Biochemist: The target is a TNase-like domain-containing protein from Abyssogena phaseoliformis symbiont OG214. The site mixes charged and polar side chains with leucines and aromatics. How does a nanobody cover the greasy parts without burying polar groups unpartnered?

Target: MQMRIAGIDTPEIRQKCSKTKFQVIDCGRLSKNYLKQTLQNLPGELLIEPIGIDHYNRVLVRVYKGGVNIGKLMVEVGMAFSYKDTYRKEEELAKEDKSGFWDFYTPPIEPYKWRKKYK

Starting nanobody: QVQLVESGGGLVQAGGSLRLSCAASGSISKINLMGWYRQAPGKERELVAAILRTGSTNYADSVKGRFTISRDNAKNTVYLQMNSLKPEDTAVYYCNFLNSNLSGGDFTQLSYWGKGTPVTVSS

Computed backbone of the complex, before any changes:
């Protein structure tokens, strides 16, 4: 059974973005690697709290590492989108500060728009 | 080469206050996350407070309303104002900086730790 972090939407694993005018990269892989390294580098207990099942039969979870809300962190650092209004304020601040992929020449598009176009 | 230097720890009576600071030496680019962790004898290291470059904060429930984290991005320095201290706040306090450098199509995440500053709160 696959898990999905509640409240966020990350670029799809093959979703591209342009870091520079001449450099296209895999923004989904970037976000995934950021999450993995964050979980490795933050001390404390990993807590996975199941809160429901989504329409695609994935377990919705809240993820904490040492008390830090990981979904919220991913949005704040510009490595994920807010799902609806859950972390809209954090997403807006990340954009204003040009955090993570918001500092790119062309950031990834919203993942749900990408999925409609390419899936 | 980056080193983190903590200061401001010590002995204080219950109800008192301390201000911890932690600064990075050396040249370091944008630091994504600065945080304070603590470890009491016989216990695991726990988050006290964390602050993002954008100013967003997270606090352990045990310190909410009593502790305030802040950062000075120009000085690469994080602060922890600890008010209304209790004996259960006794621990070694460590600062932690999490940095990410994007190079080419990849990034490297680096985690830096201070050596710790002891805080003792007497009853």
């Amino acid at each position: 059974m696959q898990m999905r972090i509640a409240g966020i939407d990350t670029p799809e694993i093959r979703q591209k973005c342009s870091k520079t005018k001449f450099q296209v990269i895999d923004c989904g892989r970037l976000s995934k690697n950021y999450l993995k390294q964050t979980l490795q580098n933050l001390p404390g207990e990993l807590l996975i709290e199941p809160i429901g099942i989504d329409h695609y039969n994935r377990v919705l979870v809240r993820v904490y590492k040492g008390g830090v809300n990981i979904g919220k962190l991913m949005v704040e650092v510009g490595m994920a989108f807010s799902y609806k209004d859950t972390y809209r304020k954090e997403e807006e601040l990340a954009k204003e500060d040009k955090s993570g992929f918001w500092d790119f020449y062309t950031p990834p598009i919203e993942p749900y728009k990408w999925r409609k176009k390419y899936k | 080469q980056v080193q983190l230097v903590e200061s401001g720890g010590g002995l204080v009576q219950a109800g008192g206050s301390l201000r911890l600071s932690c600064a990075a030496s050396g040249s370091i680019s944008k630091i994504n996350l600065m945080g304070w962790y603590r470890q009491a004898p016989g216990k695991e290291r726990e988050l006290v407070a964390a602050i993002l470059r954008t100013g967003s904060t997270n606090y352990a429930d045990s310190v909410k309303g009593r502790f305030t984290i802040s950062r000075d991005n120009a000085k690469n320095t994080v602060y922890l104002q600890m008010n209304s201290l209790k004996p259960e706040d006794t621990a070694v306090y460590y600062c932690n900086f999490l940095n990410s450098n994007l190079s080419g199509g990849d990034f490297t995440q680096l985690s830096y730790w201070g050596k710790g500053t002891p805080v003792t709160v007497s009853s």

Structural biologist: Every structure and outcome here is computed rather than measured. Numbering runs sequentially along each chain, with no antibody scheme. Substitutions are always in the binder, and the starting design is the current lead.

Biochemist: Would S56N with S100V disrupt binding?

Structural biologist: Yes, predicted binding suffers badly. In the lead, S56 in CDR2 only grazes target K72 and E76, and S100 in CDR3 grazes target Y34. The mutant has no reliable pose, and such faint contacts don't explain the loss. We keep both serines.

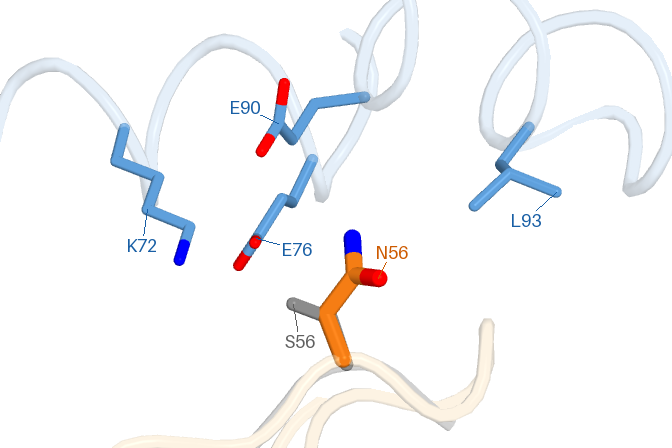
S56N overlaid on the lead's pose near target K72, E76, E90 and L93, with the old side chain gray, the new one orange and target residues blue. Each close-up shows one of several predicted models, with close polar atoms joined by dashes; the text follows the consensus of the predictions, so the two can differ.

Biochemist: Can you tell me whether N58S improves affinity?

Structural biologist: No, predicted affinity is steady. N58 in CDR2 has no consistent partner. Serine hydrogen-bonds to the backbone of target G67, but binder L52 loses its packing on target L73, so the changes may cancel. The lead stands.

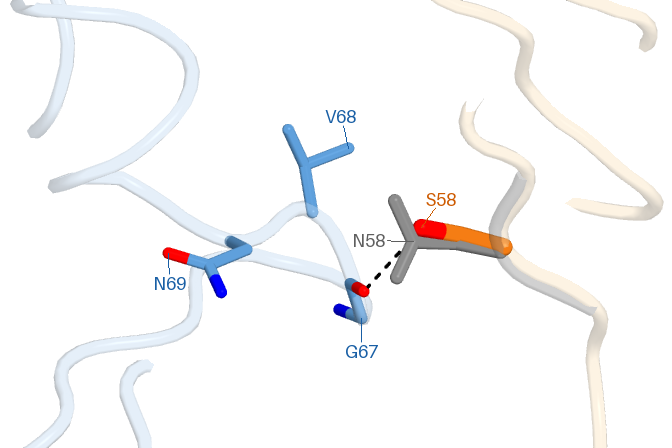
N58S near target G67, V68 and N69, with the old binder overlaid on the new pose.

Biochemist: S100R with S111R: keep or toss?

Structural biologist: Toss; predicted binding worsens. These CDR3 serines just brush target Y34 and N41, respectively, and with arginines no dependable pose emerges. Two long, charged side chains may be hard to accommodate, but either could be responsible.

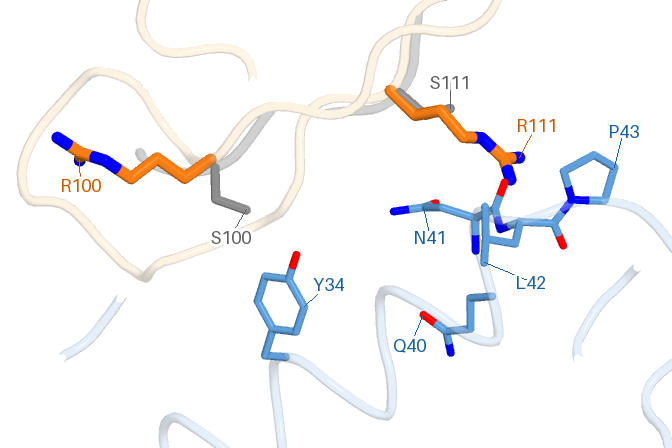
S100R and S111R overlaid on the lead's pose near target Y34, Q40, N41, L42 and P43.

Biochemist: Is binding impaired by F107D?

Structural biologist: Yes, it's predicted to be impaired. F107 in CDR3 lies against L30, N33, Y34 and Q37 along a target helix, whereas the aspartate mutant finds no convincing pose. Trading a broad nonpolar ring for a small, strongly hydrated charge probably forfeits that packing. F107 stays.

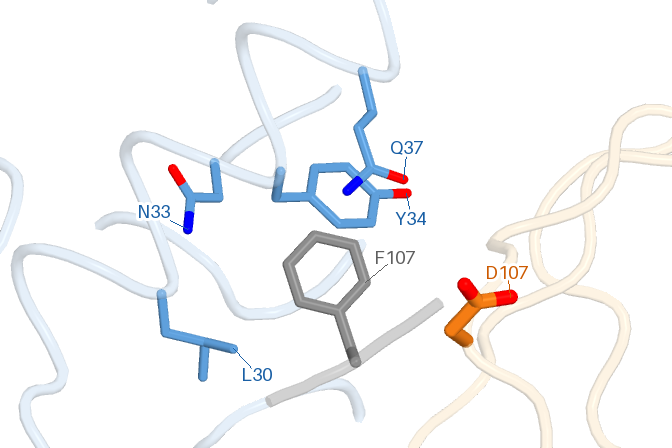
F107D overlaid on the lead's pose near target L30, N33, Y34 and Q37.

Biochemist: How does T54L alter the interaction?

Structural biologist: The modelled interaction is enhanced. T54 in CDR2 touches target L93, and leucine reaches D97 as well. Its larger nonpolar surface probably covers this helix better. Elsewhere, binder N32 gains a hydrogen bond to target Y34, and binder L33 settles against target L42. This mutant becomes the current lead.

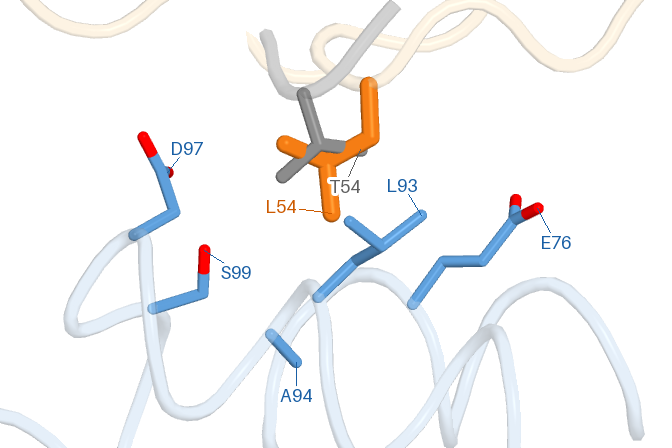
T54L beside target E76, L93, A94, D97 and S99.

Biochemist: Would L102F disrupt binding?

Structural biologist: No, it enhances predicted binding. L102 in CDR3 rests on target K19 and F104, and phenylalanine adds I25. The wider ring seems suited to this patch of aliphatic and aromatic carbon. Binder F107 also reaches target F104, though binder Q109 loses its hydrogen bond to the backbone of target T38. We carry F102 forward.

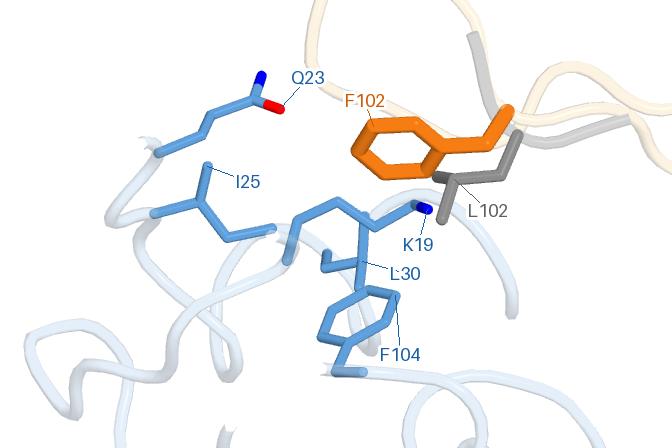
L102F beside target K19, Q23, I25, L30 and F104.

Biochemist: Does L52T with Q109L improve affinity?

Structural biologist: Yes, predicted affinity improves. In CDR2, L52 contacts target L73 and E76, while threonine keeps only E76. In CDR3, Q109 gives up side-chain hydrogen bonds to target T38, N41 and the Y34 backbone. Leucine lies against Y34, Q37 and T38, retaining the backbone hydrogen bond to Q37.

Binder L54, L98 and S100 also gain packing on target E76, L42 and Y34, respectively. Snug packing may outweigh hydrogen bonds that water could equally supply, but neither substitution can claim the credit alone. Both join the lead.

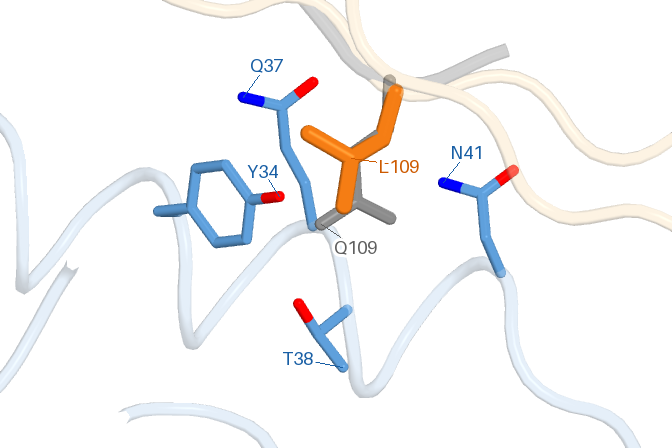
Q109L beside target Y34, Q37, T38 and N41.

Biochemist: K30R with N58Y: keep or toss?

Structural biologist: Keep; predicted binding improves. K30 in CDR1 hydrogen-bonds to the backbone of target K98. Arginine bonds to the D97 backbone instead and forms a salt bridge with that residue's carboxylate. N58 hardly reaches target G67 and V68, whereas tyrosine lays its ring against V68 and N69. Binder S100 also gains a hydrogen bond to target Y34. Charge pairing, added packing or both could explain the gain, and the pair enters the lead.

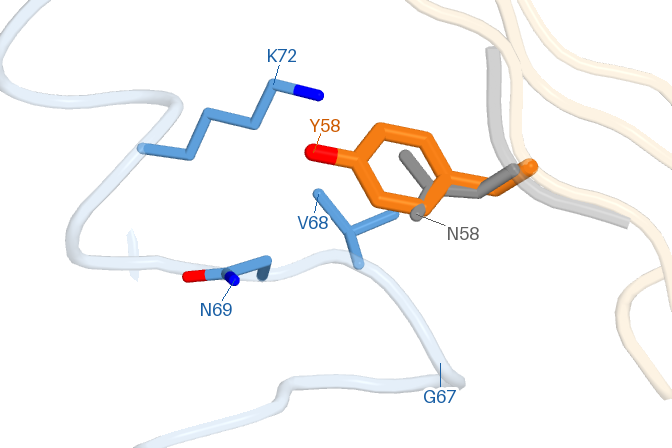
N58Y beside target G67, V68, N69 and K72.

Biochemist: Is binding impaired by S111G?

Structural biologist: No, it's predicted to be preserved. S111 in CDR3 leans on target N41, and glycine makes a backbone hydrogen bond to the same residue. The serine side chain appears dispensable, but removing it brings no advantage, so the lead is unchanged.

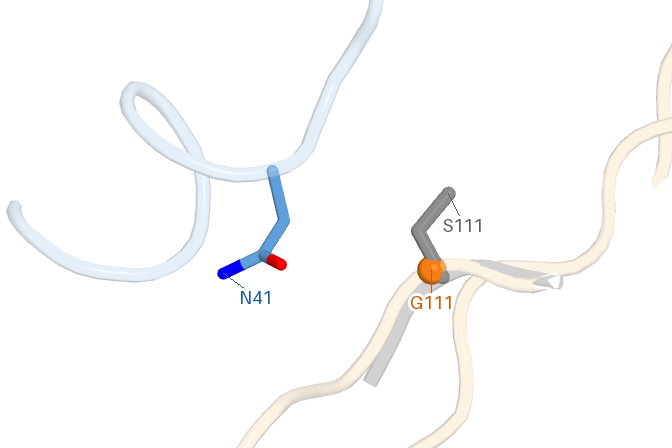
S111G beside target N41.

Biochemist: What does D106G do to the interaction?

Structural biologist: It leaves the modelled strength about the same. D106 in CDR3 forms a salt bridge with target R29, touches L30 and hydrogen-bonds to N33, and glycine retains none of that. Binder F102 trades target I25 for L30, Y34 and M79, while binder F107 loses M79 and its backbone bond to Q37. Repacking may compensate, or the salt bridge may be worth little against hydration. The lead keeps D106.

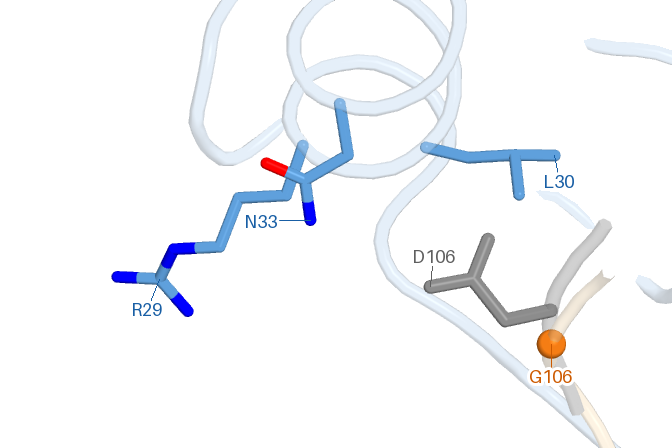
D106G beside target R29, L30 and N33.

Biochemist: Would Y58E with D106Q disrupt binding?

Structural biologist: Yes, predicted binding is weakened. Glutamate only skims the target's V68 and N69, where tyrosine sits firmly. Glutamine keeps the hydrogen bond to target N33 but loses R29 and L30. Binder L47 gains contact with target G66 and G67, but binder R30, S100 and F107 each lose an interaction. Since glycine is tolerated at 106, I suspect Y58E, though this pair can't establish it. We take neither.

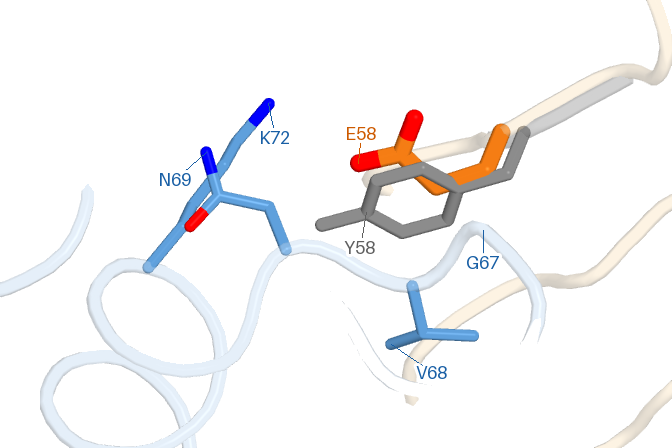
Y58E beside target G67, V68, N69 and K72.

Biochemist: Does L54E with S100A improve affinity?

Structural biologist: No, predicted affinity drops sharply. L54 covers target E76, L93, A94 and D97. Glutamate retains only E76 and L93 and puts a negative charge near D97, so repulsion is a likely contributor. Alanine still touches target Y34 but lacks serine's hydrogen-bonding hydroxyl, and binder T52 loses its hydrogen bond to target E76. The blame can't be apportioned, and the lead stands.

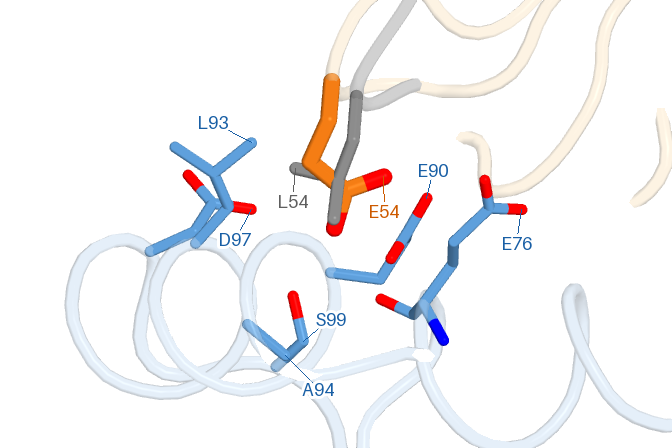
L54E beside target E76, E90, L93, A94, D97 and S99.

Biochemist: F107N: keep or toss?

Structural biologist: Toss; predicted binding worsens. In the current lead, F107 nestles among target L30, Y34, M79, G100 and F104. Asparagine keeps only Y34 and the backbone hydrogen bond to Q37. Binder F102 picks up target L30, but binder D106 loses it, and S100 loses its hydrogen bond. A neutral replacement also falls short, then, suggesting that this pocket needs nonpolar bulk.

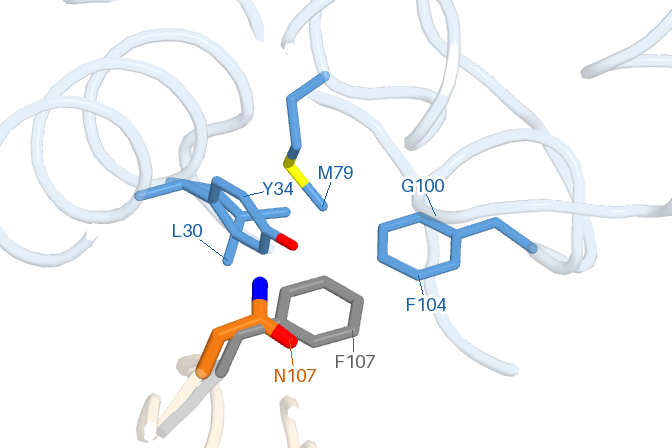
F107N beside target L30, Y34, M79, G100 and F104.

Biochemist: Is binding impaired by L33E with F107Q?

Structural biologist: Yes, severely, according to the prediction. At CDR1 position 33, glutamate still touches target L42, but sets a charge against a nonpolar partner. Glutamine keeps target L30, Y34 and the Q37 backbone bond while losing M79, G100 and F104. Binder S100 also parts from target Y34, and binder D106 from target L30. This fits the other polar replacements at 107, though L33E may contribute. Neither goes forward.

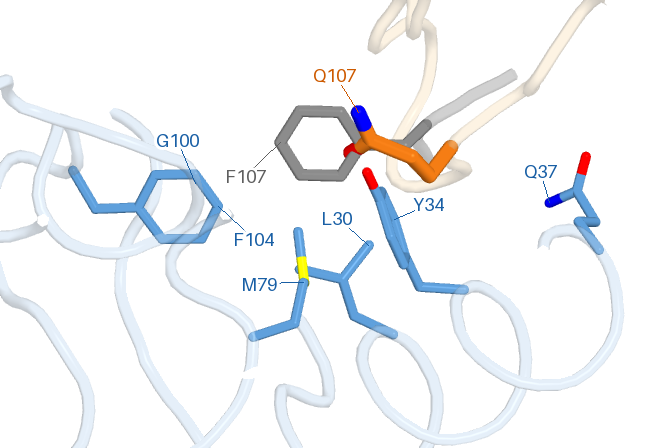
F107Q beside target L30, Y34, Q37, M79, G100 and F104.

Biochemist: How does L33F with L110E alter the interaction?

Structural biologist: Its predicted strength is essentially unaltered. Phenylalanine keeps leucine's contact with target L42 and adds V68, but binder S100 loses both its packing and its hydrogen bond with target Y34. CDR3 position 110 scarcely meets target N41 as either leucine or glutamate, which may explain why charge is tolerated there. The lead stays.

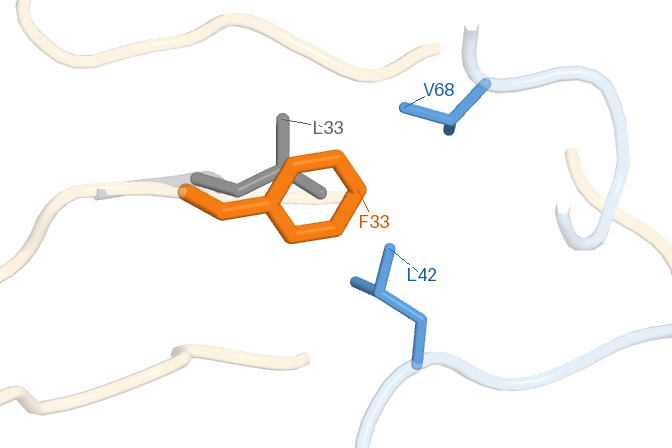
L33F beside target L42 and V68.

Biochemist: Which design comes out best overall?

Structural biologist: The one carrying K30R, L52T, T54L, N58Y, L102F and Q109L. It is predicted to bind far better than the start, with a confidently modelled interface.

Final nanobody: QVQLVESGGGLVQAGGSLRLSCAASGSISRINLMGWYRQAPGKERELVAAITRLGSTYYADSVKGRFTISRDNAKNTVYLQMNSLKPEDTAVYYCNFLNSNFSGGDFTLLSYWGKGTPVTVSS

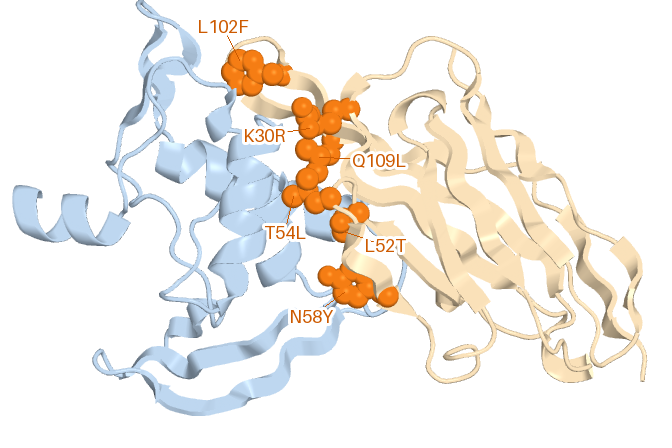
The whole final complex, with the target pale blue, the binder pale orange and side chains that differ from the start as orange spheres.

Biochemist: So what does this target want from a binder?

Structural biologist: The predictions favor substantial nonpolar side chains at three binder positions: F107 among target L30, Y34, M79 and F104; F102 against K19, I25 and F104; and L54 over L93, A94 and D97. Single substitutions support each. Binder L109 along target Y34 to T38 and Y58 against target V68 and N69 fit that theme, though each arrives in a pair. Binder L33, L98, Y37 and W113 cover the target's L42 and P43.

Around that packing, the favored design meets target D97 with arginines at 30 and 53, and target E76 with small hydroxyl side chains at 52 and 56. Binder positions 106, 110 and 111 look more forgiving.

The predictions discourage polar residues at 107 and, on paired evidence only, glutamate at 33, 54 or 58. Be cautious about replacing binder S100 beside target Y34, too: every mutant that does so fares worse, although always with a second substitution present.